# Side-chain swaps in a minibinder against an Adineta PABC domain

The target was a PABC domain-containing protein from Adineta.

Target sequence: MSSLASELASISSPEQQKEFLGNKLFPLVLERVKHPDITSKVTGELLELDNDELCRLIDSQDALSAKIDEVKAEIEACEPLSFPK

Starting minibinder: SEEEEAEKILEELKELKKKSPGMFALFYIFYKKIKKIAEKGEEGEEEEMKKEIKELSDIVFRIEPKEEFEELFEILKKRPKLFIEVMELIFKKR

A model of the two together, with the target as the first chain:
């Protein structure tokens, strides 16, 4: 009810757990980066982390903010490596 | 027609981005994987891309087995580079 870990434990499918975490992360990431497209990219990168790590990040504003900034910087550095075609 | 397929996929993924940002984020993960495969340009890249699309399909159907996803993945499995094109169109809007 109040615990993210409790809600996650009620979901039996690992794939549905990732979707659930993505839906929780998206608004938190959006609040920090303000751009929906960047938010989608950062959220996707975050979902590659283990569910335990994601729950920890969601529970800590400072930890999540630091990780968002780190991931955003990684995306910006790697975007020139995107297929420019 | 190929143009009709591309428009269908584009509209479906735009709608997914709005309605289920968590699921769309999973599509982004696989877009990155598939784009990296295409950037390497190695022999067998198309087979490798198709494998990634199949894996995404399996994940999506375990989350939400809808007929519209069946049609979407039928197209993407045949045209993996279309997935790259559509995702880039979605992100290139200003």
């Amino acid at each position: 009810m109040s615990s993210l870990a409790s809600e996650l434990a009620s979901i039996s499918s690992p794939e549905q757990q990732k979707e659930f975490l993505g839906n929780k992360l998206f608004p938190l990431v959006l609040e920090r980066v303000k751009h929906p497209d960047i938010t989608s990219k950062v959220t996707g990168e975050l979902l590659e982390l283990d569910n335990d790590e994601l729950c920890r990040l969601i529970d800590s504003q400072d930890a999540l903010s630091a990780k968002i900034d780190e991931v955003k910087a990684e995306i910006e550095a790697c975007e020139p490596l995107s297929f420019p075609k | 027609s190929e143009e009709e397929e591309a428009e269908k996929i584009l509209e479906e993924l735009k709608e997914l981005k709005k309605k289920s940002p968590g699921m769309f984020a999973l599509f982004y993960i696989f877009y990155k994987k598939i784009k990296k495969i295409a950037e390497k340009g190695e022999e067998g890249e198309e087979e490798e891309m198709k494998k990634e699309i199949k894996e995404l399909s399996d994940i999506v159907f375990r989350i939400e087995p809808k007929e519209e996803f069946e049609e979407l993945f039928e197209i993407l499995k045949k045209r993996p580079k279309l997935f790259i094109e559509v995702m880039e169109l979605i992100f290139k809007k200003r």

All structures and binding effects here were computed rather than measured, and they may be mistaken.

## Helix 2 and the flanking contacts

Applied to the starting design, the initial reference, Tyr28Trp + Phe91Glu was predicted to disfavor binding strongly. Binder Tyr28 had rested against target Lys41, and binder Phe91 against target Asp37, Ser40 and Lys41. The candidate had no reliable docked position. A carboxylate near target Asp37 or a bulkier ring at 28 could have been responsible. The reference stayed in place, as it did whenever a candidate fell short.

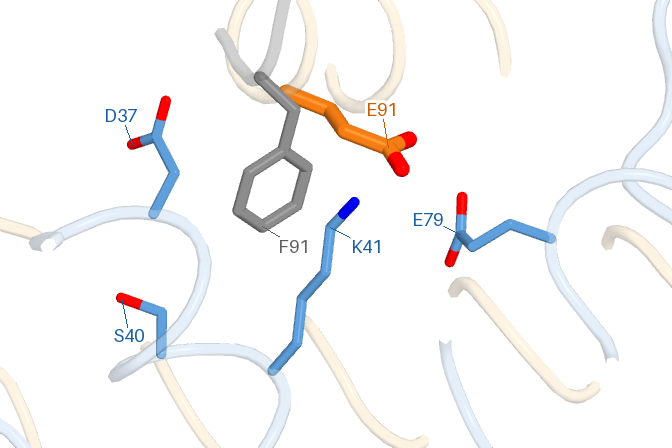
Phe91Glu overlaid on the earlier design's pose near target Asp37, Ser40 and Lys41, with the old side chain gray, the new one orange and target residues blue. These views use one predicted model apiece and draw its polar contacts as dashes; the discussion ignores those that don't recur across predictions.

The model suggested that Tyr28Leu + Ile63Phe left affinity far lower than before. Binder Ile63 had lain against target Glu15, Gln16 and Glu19, with a backbone hydrogen bond to Gln16. No dependable complex emerged, so losing the ring at 28 could not be separated from adding one at 63.

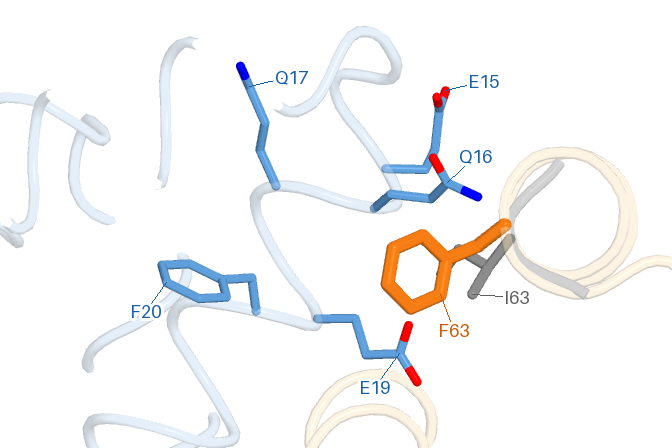
Ile63Phe overlaid on the earlier design's pose beside target Glu15, Gln16 and Glu19.

## The rim of the interface

The predicted effect of Glu39Tyr + Glu88Ser was improved engagement. Neither position touched the target consistently, before or after. Elsewhere, binder Ser20 gained a hydrogen bond to target Asn23 and binder Leu26 settled against target Lys18 and Leu47, while Arg62 and Ile63 of the binder lost some contact. Removing negative charge may have helped against this acidic surface, though the contacts offered no direct explanation. This candidate became the reference.

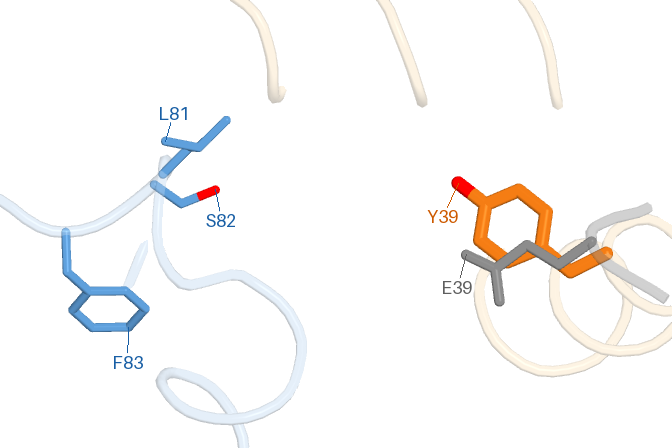
Glu39Tyr with target Leu81, Ser82 and Phe83.

For Lys35Arg, the computed verdict was weaker binding than the reference. Binder Lys35 had no stable partner, whereas arginine formed a salt bridge with target Glu79. However, binder Ser20 lost its hydrogen bonds to target Glu19 and Asn23, and binder Glu64 approached the like-charged target Glu19. The new ion pair apparently did not repay those costs.

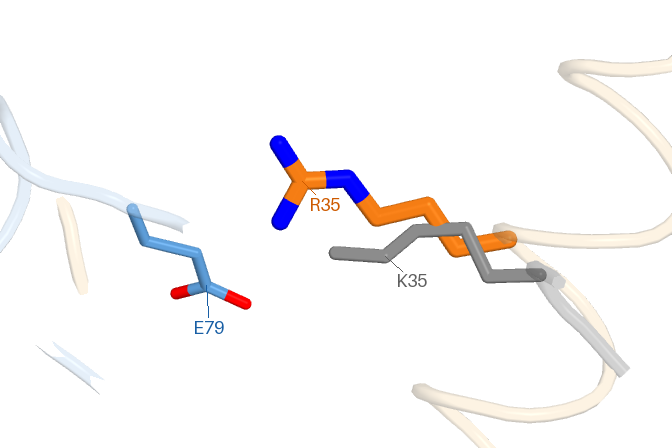
Lys35Arg with target Glu79.

Applied to the reference, Glu64Arg + Lys92Asp strongly favored binding in the prediction. Binder Glu64 had only grazed target Gln16, but Arg64 formed a salt bridge with target Glu19, and neighboring Arg62 and Ile63 regained packing. Position 92 had no lasting contact in either form. Placing a positive charge beside an acidic patch was the likeliest explanation, although the swaps were not tested separately. Both were carried forward.

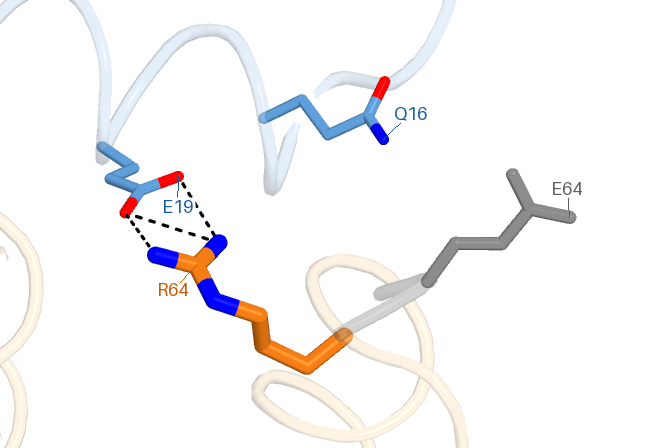
Glu64Arg with target Gln16 and Glu19.

The model put affinity lower after Arg62Phe + Ile90Leu. Phenylalanine at binder position 62 lay against target Glu15 as arginine had, and position 90 still only brushed target Asp37. The contacts did not explain the decline, though a neutral ring would lack arginine's attraction to glutamate.

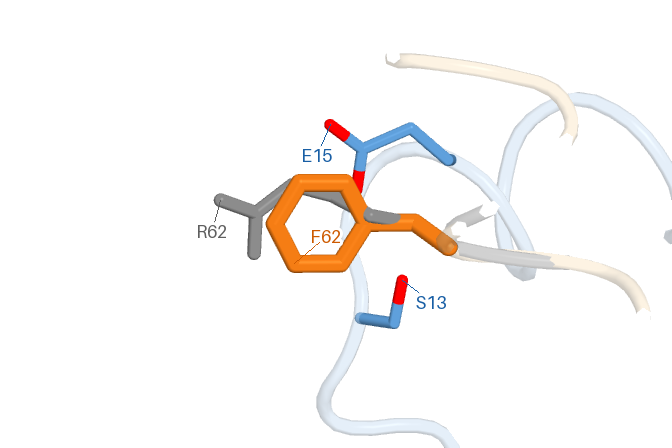
Arg62Phe with target Ser13 and Glu15.

## Along helix 2 and its neighbors

Tyr28Phe reduced predicted engagement relative to the reference. The ring still leaned on target Lys41, but without its hydroxyl it lost the hydrogen bond that Tyr28 was by then making to target Glu79. Binder Ile29 also lost contact with target Glu45. This single swap suggested that a polar tip suited the charged surroundings.

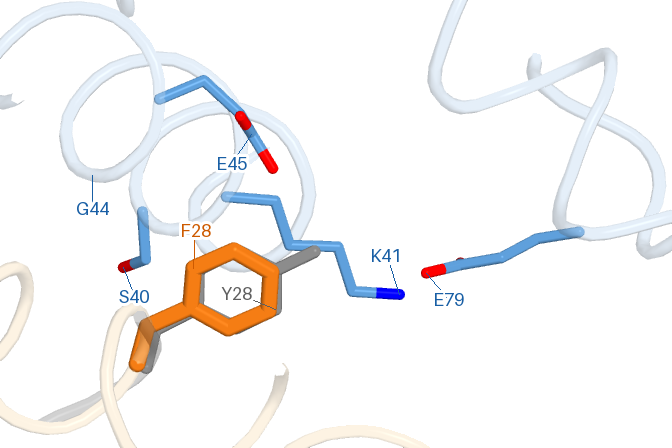
Tyr28Phe with target Lys41, Glu45 and Glu79.

The call on Met23Phe + Lys35Arg was much weaker predicted binding. Binder Phe23 kept methionine's contact with target Glu19, while Arg35 paired with target Glu79 and touched target Phe83. Binder Ser20 again lost its hydrogen bonds, and binder Phe24 left target Ser40. With arginine at 35, a gain at one end of the helix again seemed to come at the other end's expense.

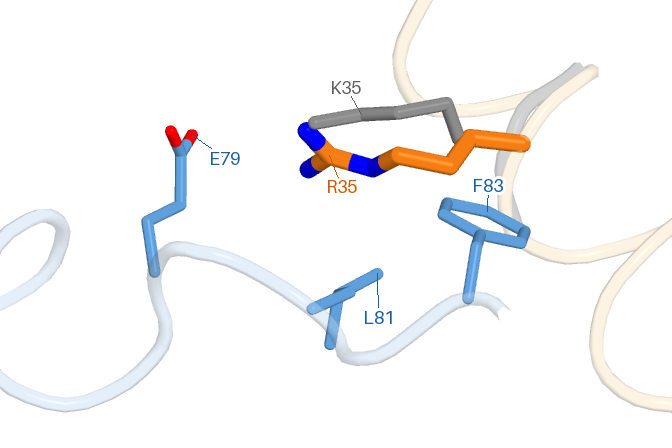
Lys35Arg with target Glu79, Leu81 and Phe83.

Ala25Pro + Tyr28Trp was computed to disfavor binding heavily. Binder Pro25 added target Ser40 to alanine's contact with target Thr43. Trp28 spread across target Lys41, Glu45 and Glu79, hydrogen bonding to Glu45 instead of Glu79. Meanwhile, the binder lost contacts from Ser20 to target Asn23, Pro21 to target Phe26 and Phe24 to target Ser40. Proline's backbone constraints or tryptophan's bulk may have unseated the start of the helix.

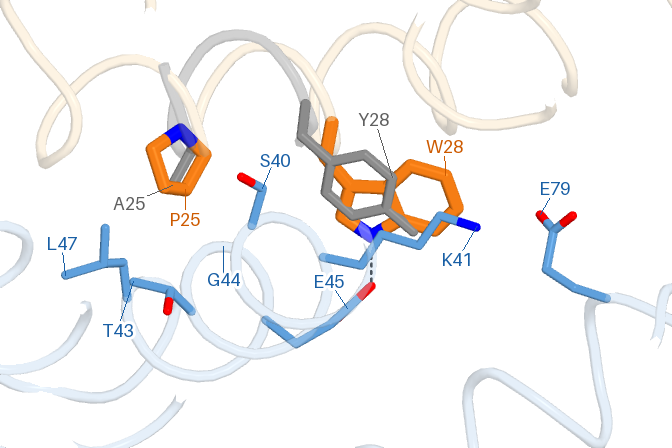
Ala25Pro + Tyr28Trp with target Ser40, Lys41, Thr43, Glu45 and Glu79.

According to the model, Ser20Gly + Pro21Ile left affinity much lower. Binder Ser20 had hydrogen bonded to target Glu19 and Asn23, and binder Pro21 had sat against target Phe26. The candidate could not be placed with confidence. Serine followed by proline often starts a helix well, so these swaps may have cost local structure as well as contacts.

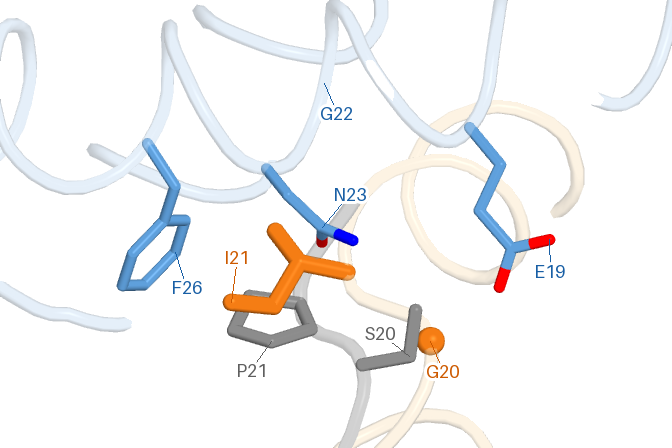
Ser20Gly + Pro21Ile with target Glu19, Asn23 and Phe26.

With Phe24Gln + Ile29Leu, predicted engagement fell sharply. Binder Gln24 replaced ring packing on target Ser40 with a hydrogen bond, and Leu29 kept target Gly44 and Glu48 but lost Glu45. Binder Tyr28 also lost its bond to target Glu79. A flexible polar side chain was perhaps a poor substitute for a broad nonpolar ring, though the leucine may have contributed.

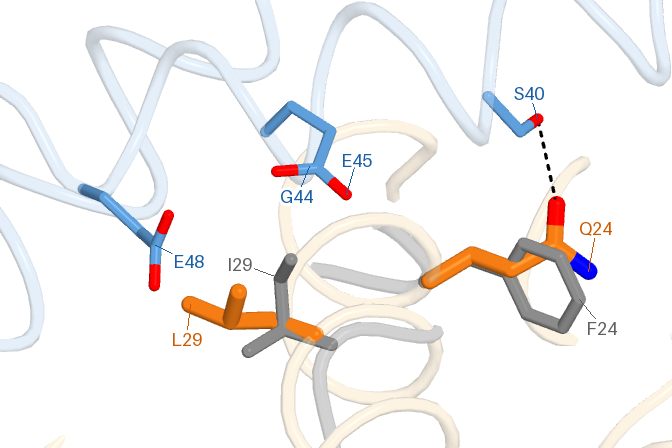
Phe24Gln + Ile29Leu with target Ser40, Gly44, Glu45 and Glu48.

Met23Lys + Ala25Thr was judged far weaker in modelled binding. Binder Met23 had packed against target Glu19, and binder Ala25 against target Thr43, but the candidate yielded no trustworthy complex. Lysine might seem a natural partner for glutamate, yet any benefit was hidden, possibly because branched threonine crowded the space at 25.

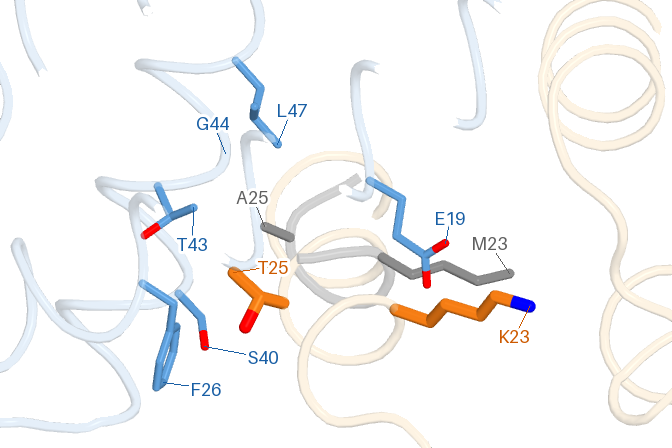
Met23Lys + Ala25Thr overlaid on the earlier design's pose near target Glu19 and Thr43.

Applied to the reference, Ile59Val + Arg64Asn was expected to disfavor binding. Binder Val59 retained isoleucine's contact with target Glu15, but Asn64 gave up the salt bridge to target Glu19 and found no replacement. Binder Tyr28 lost its hydrogen bond too. The result supported a role for positive charge at 64, without isolating it.

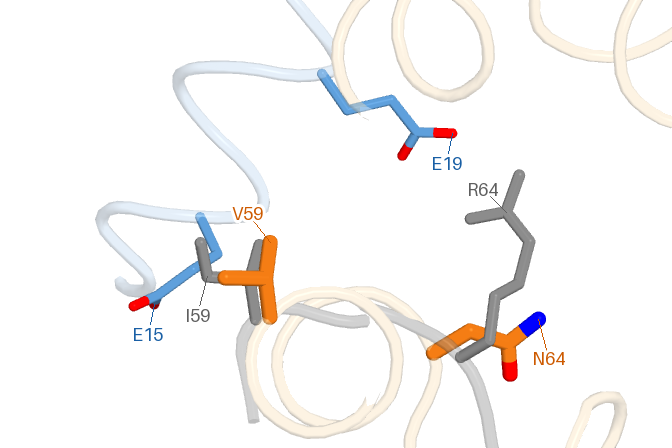
Ile59Val + Arg64Asn with target Glu15 and Glu19.

The model indicated far lower affinity for Phe24His + Ile29Tyr and found no convincing binding mode. Binder Phe24 had covered target Ser40, while binder Ile29 had fitted against target Gly44, Glu45 and Glu48. Glycine lets a partner approach closely, so tyrosine may have been too large there, and histidine again made position 24 more polar.

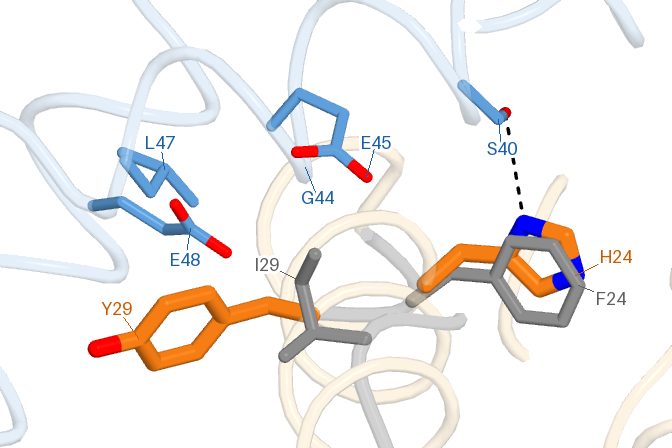
Phe24His + Ile29Tyr with target Ser40, Gly44, Glu45 and Glu48.

The computed effect of Ala25Leu + Ile59His was a large drop in engagement. Binder Ala25 had touched target Thr43 and binder Ile59 target Glu15; afterwards, the docking was too uncertain to read. Every replacement of Ala25 had been larger and had fared badly, suggesting a tight space, although each came with another swap.

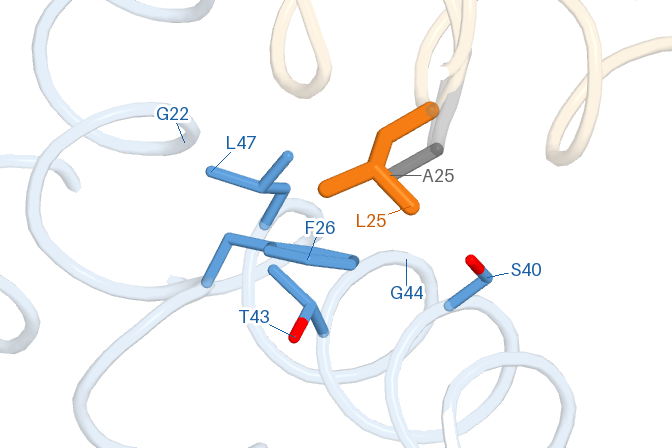
Ala25Leu with target Phe26, Thr43 and Leu47.

For Gly22His, the prediction was greatly weakened binding. Binder Gly22 had made a backbone hydrogen bond to target Asn23, and this swap alone left the complex without a credible arrangement. The backbone probably approached the target too closely to leave room for a ring.

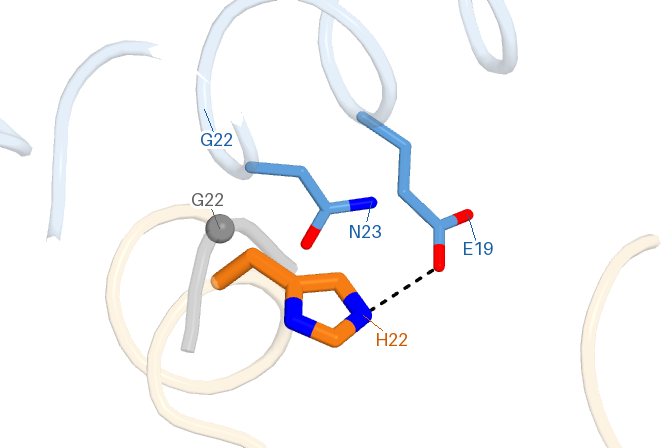
Gly22His with target Glu19, Gly22 and Asn23.

## Helix 5 and the face of helix 2

Phe91Leu was predicted to favor binding. Where binder Phe91 had touched target Asp37, Ser40 and Lys41, leucine touched only Asp37. Binder Tyr28 gained packing on target Glu45 but lost its hydrogen bond to target Glu79, so that bond was evidently dispensable here. The contacts did not clearly explain the gain, though a smaller nonpolar side chain may have let the helices settle more comfortably. This candidate became the reference.

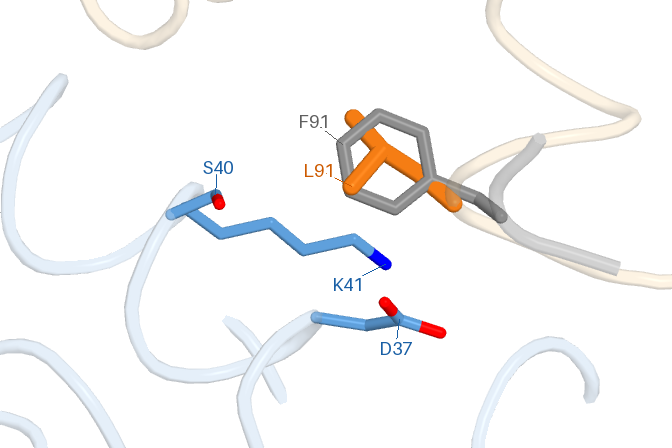
Phe91Leu with target Asp37, Ser40 and Lys41.

The model suggested that Ser20Gln + Tyr28Phe left affinity far below the reference. Binder Ser20 had bonded to target Glu19 and Asn23, and binder Tyr28 had lain across target Lys41 and Glu45. No secure placement remained. Tyr28Phe alone had cost less in an earlier reference, hinting that the longer glutamine added to the damage.

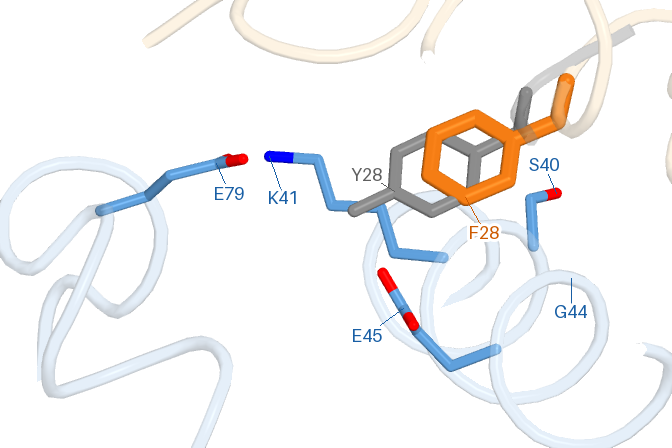
Tyr28Phe with target Lys41, Glu45 and Glu79.

Predicted engagement was greatly reduced by Pro21Ile + Ile29Ser. Binder Pro21 had met target Phe26, and binder Ile29 target Gly44 and Glu48. The candidate lacked a reliable docked structure, plausibly because both swaps disturbed nonpolar packing along the same helix.

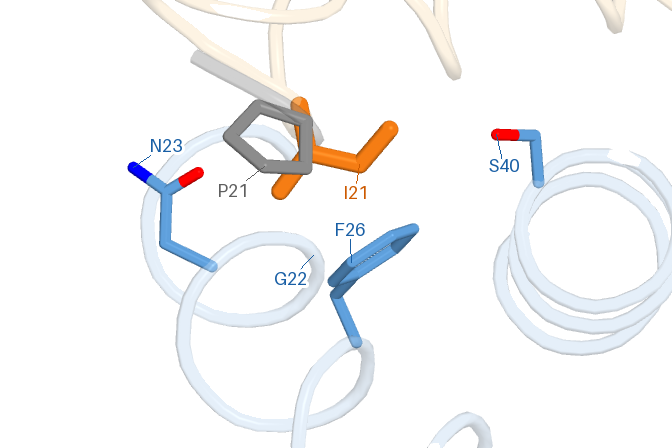
Pro21Ile with target Asn23, Phe26 and Ser40.

## What the target asks of a binder

The best design combined Glu39Tyr, Glu64Arg, Glu88Ser, Phe91Leu and Lys92Asp. Its predicted binding was far better than that of the starting design, and its interface was modelled with confidence.

Final minibinder: SEEEEAEKILEELKELKKKSPGMFALFYIFYKKIKKIAYKGEEGEEEEMKKEIKELSDIVFRIRPKEEFEELFEILKKRPKLFIEVMSLILDKR

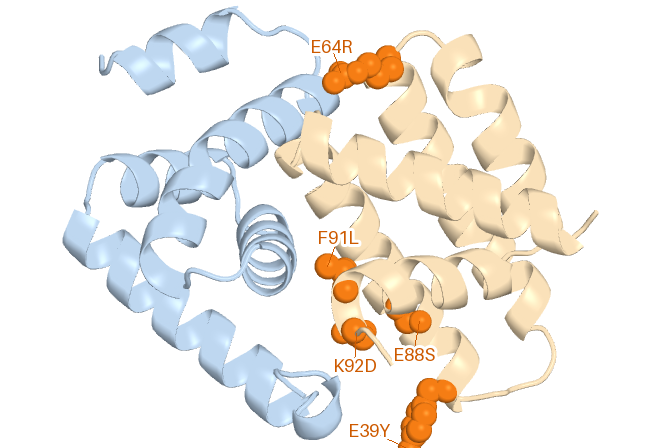
The whole final complex, with the target pale blue, the binder pale orange and side chains that differ from the start as orange spheres.

The predictions favored keeping binder helix 2 and its entry intact: Ser20 for hydrogen bonds to target Glu19 and Asn23, Pro21 against target Phe26, and minimal side chains at Gly22 and Ala25. They also favored nonpolar packing from binder Met23, Phe24 and Ile29, and tyrosine at 28 over target Lys41 and Glu45. Of these positions, only 22 and 28 were tested alone.

Around that helix, the predictions favored complementary charge. In the final model, binder Arg62 and Arg64 paired with target Glu15 and Glu19, Lys32 with target Glu45 and Glu48, Lys35 with target Glu79, and Lys17 and Lys93 with target Asp37. Binder Asp92 paired with target Lys41, although it also sat near the like-charged target Glu79. At binder position 91, leucine was preferred to phenylalanine.

The changes to avoid, by these predictions, were added bulk at binder positions 22 and 25, polar replacements at 24, arginine at 35 and loss of positive charge facing target Glu15 and Glu19. New contacts did not pay off when the start of helix 2 lost its hold on the target.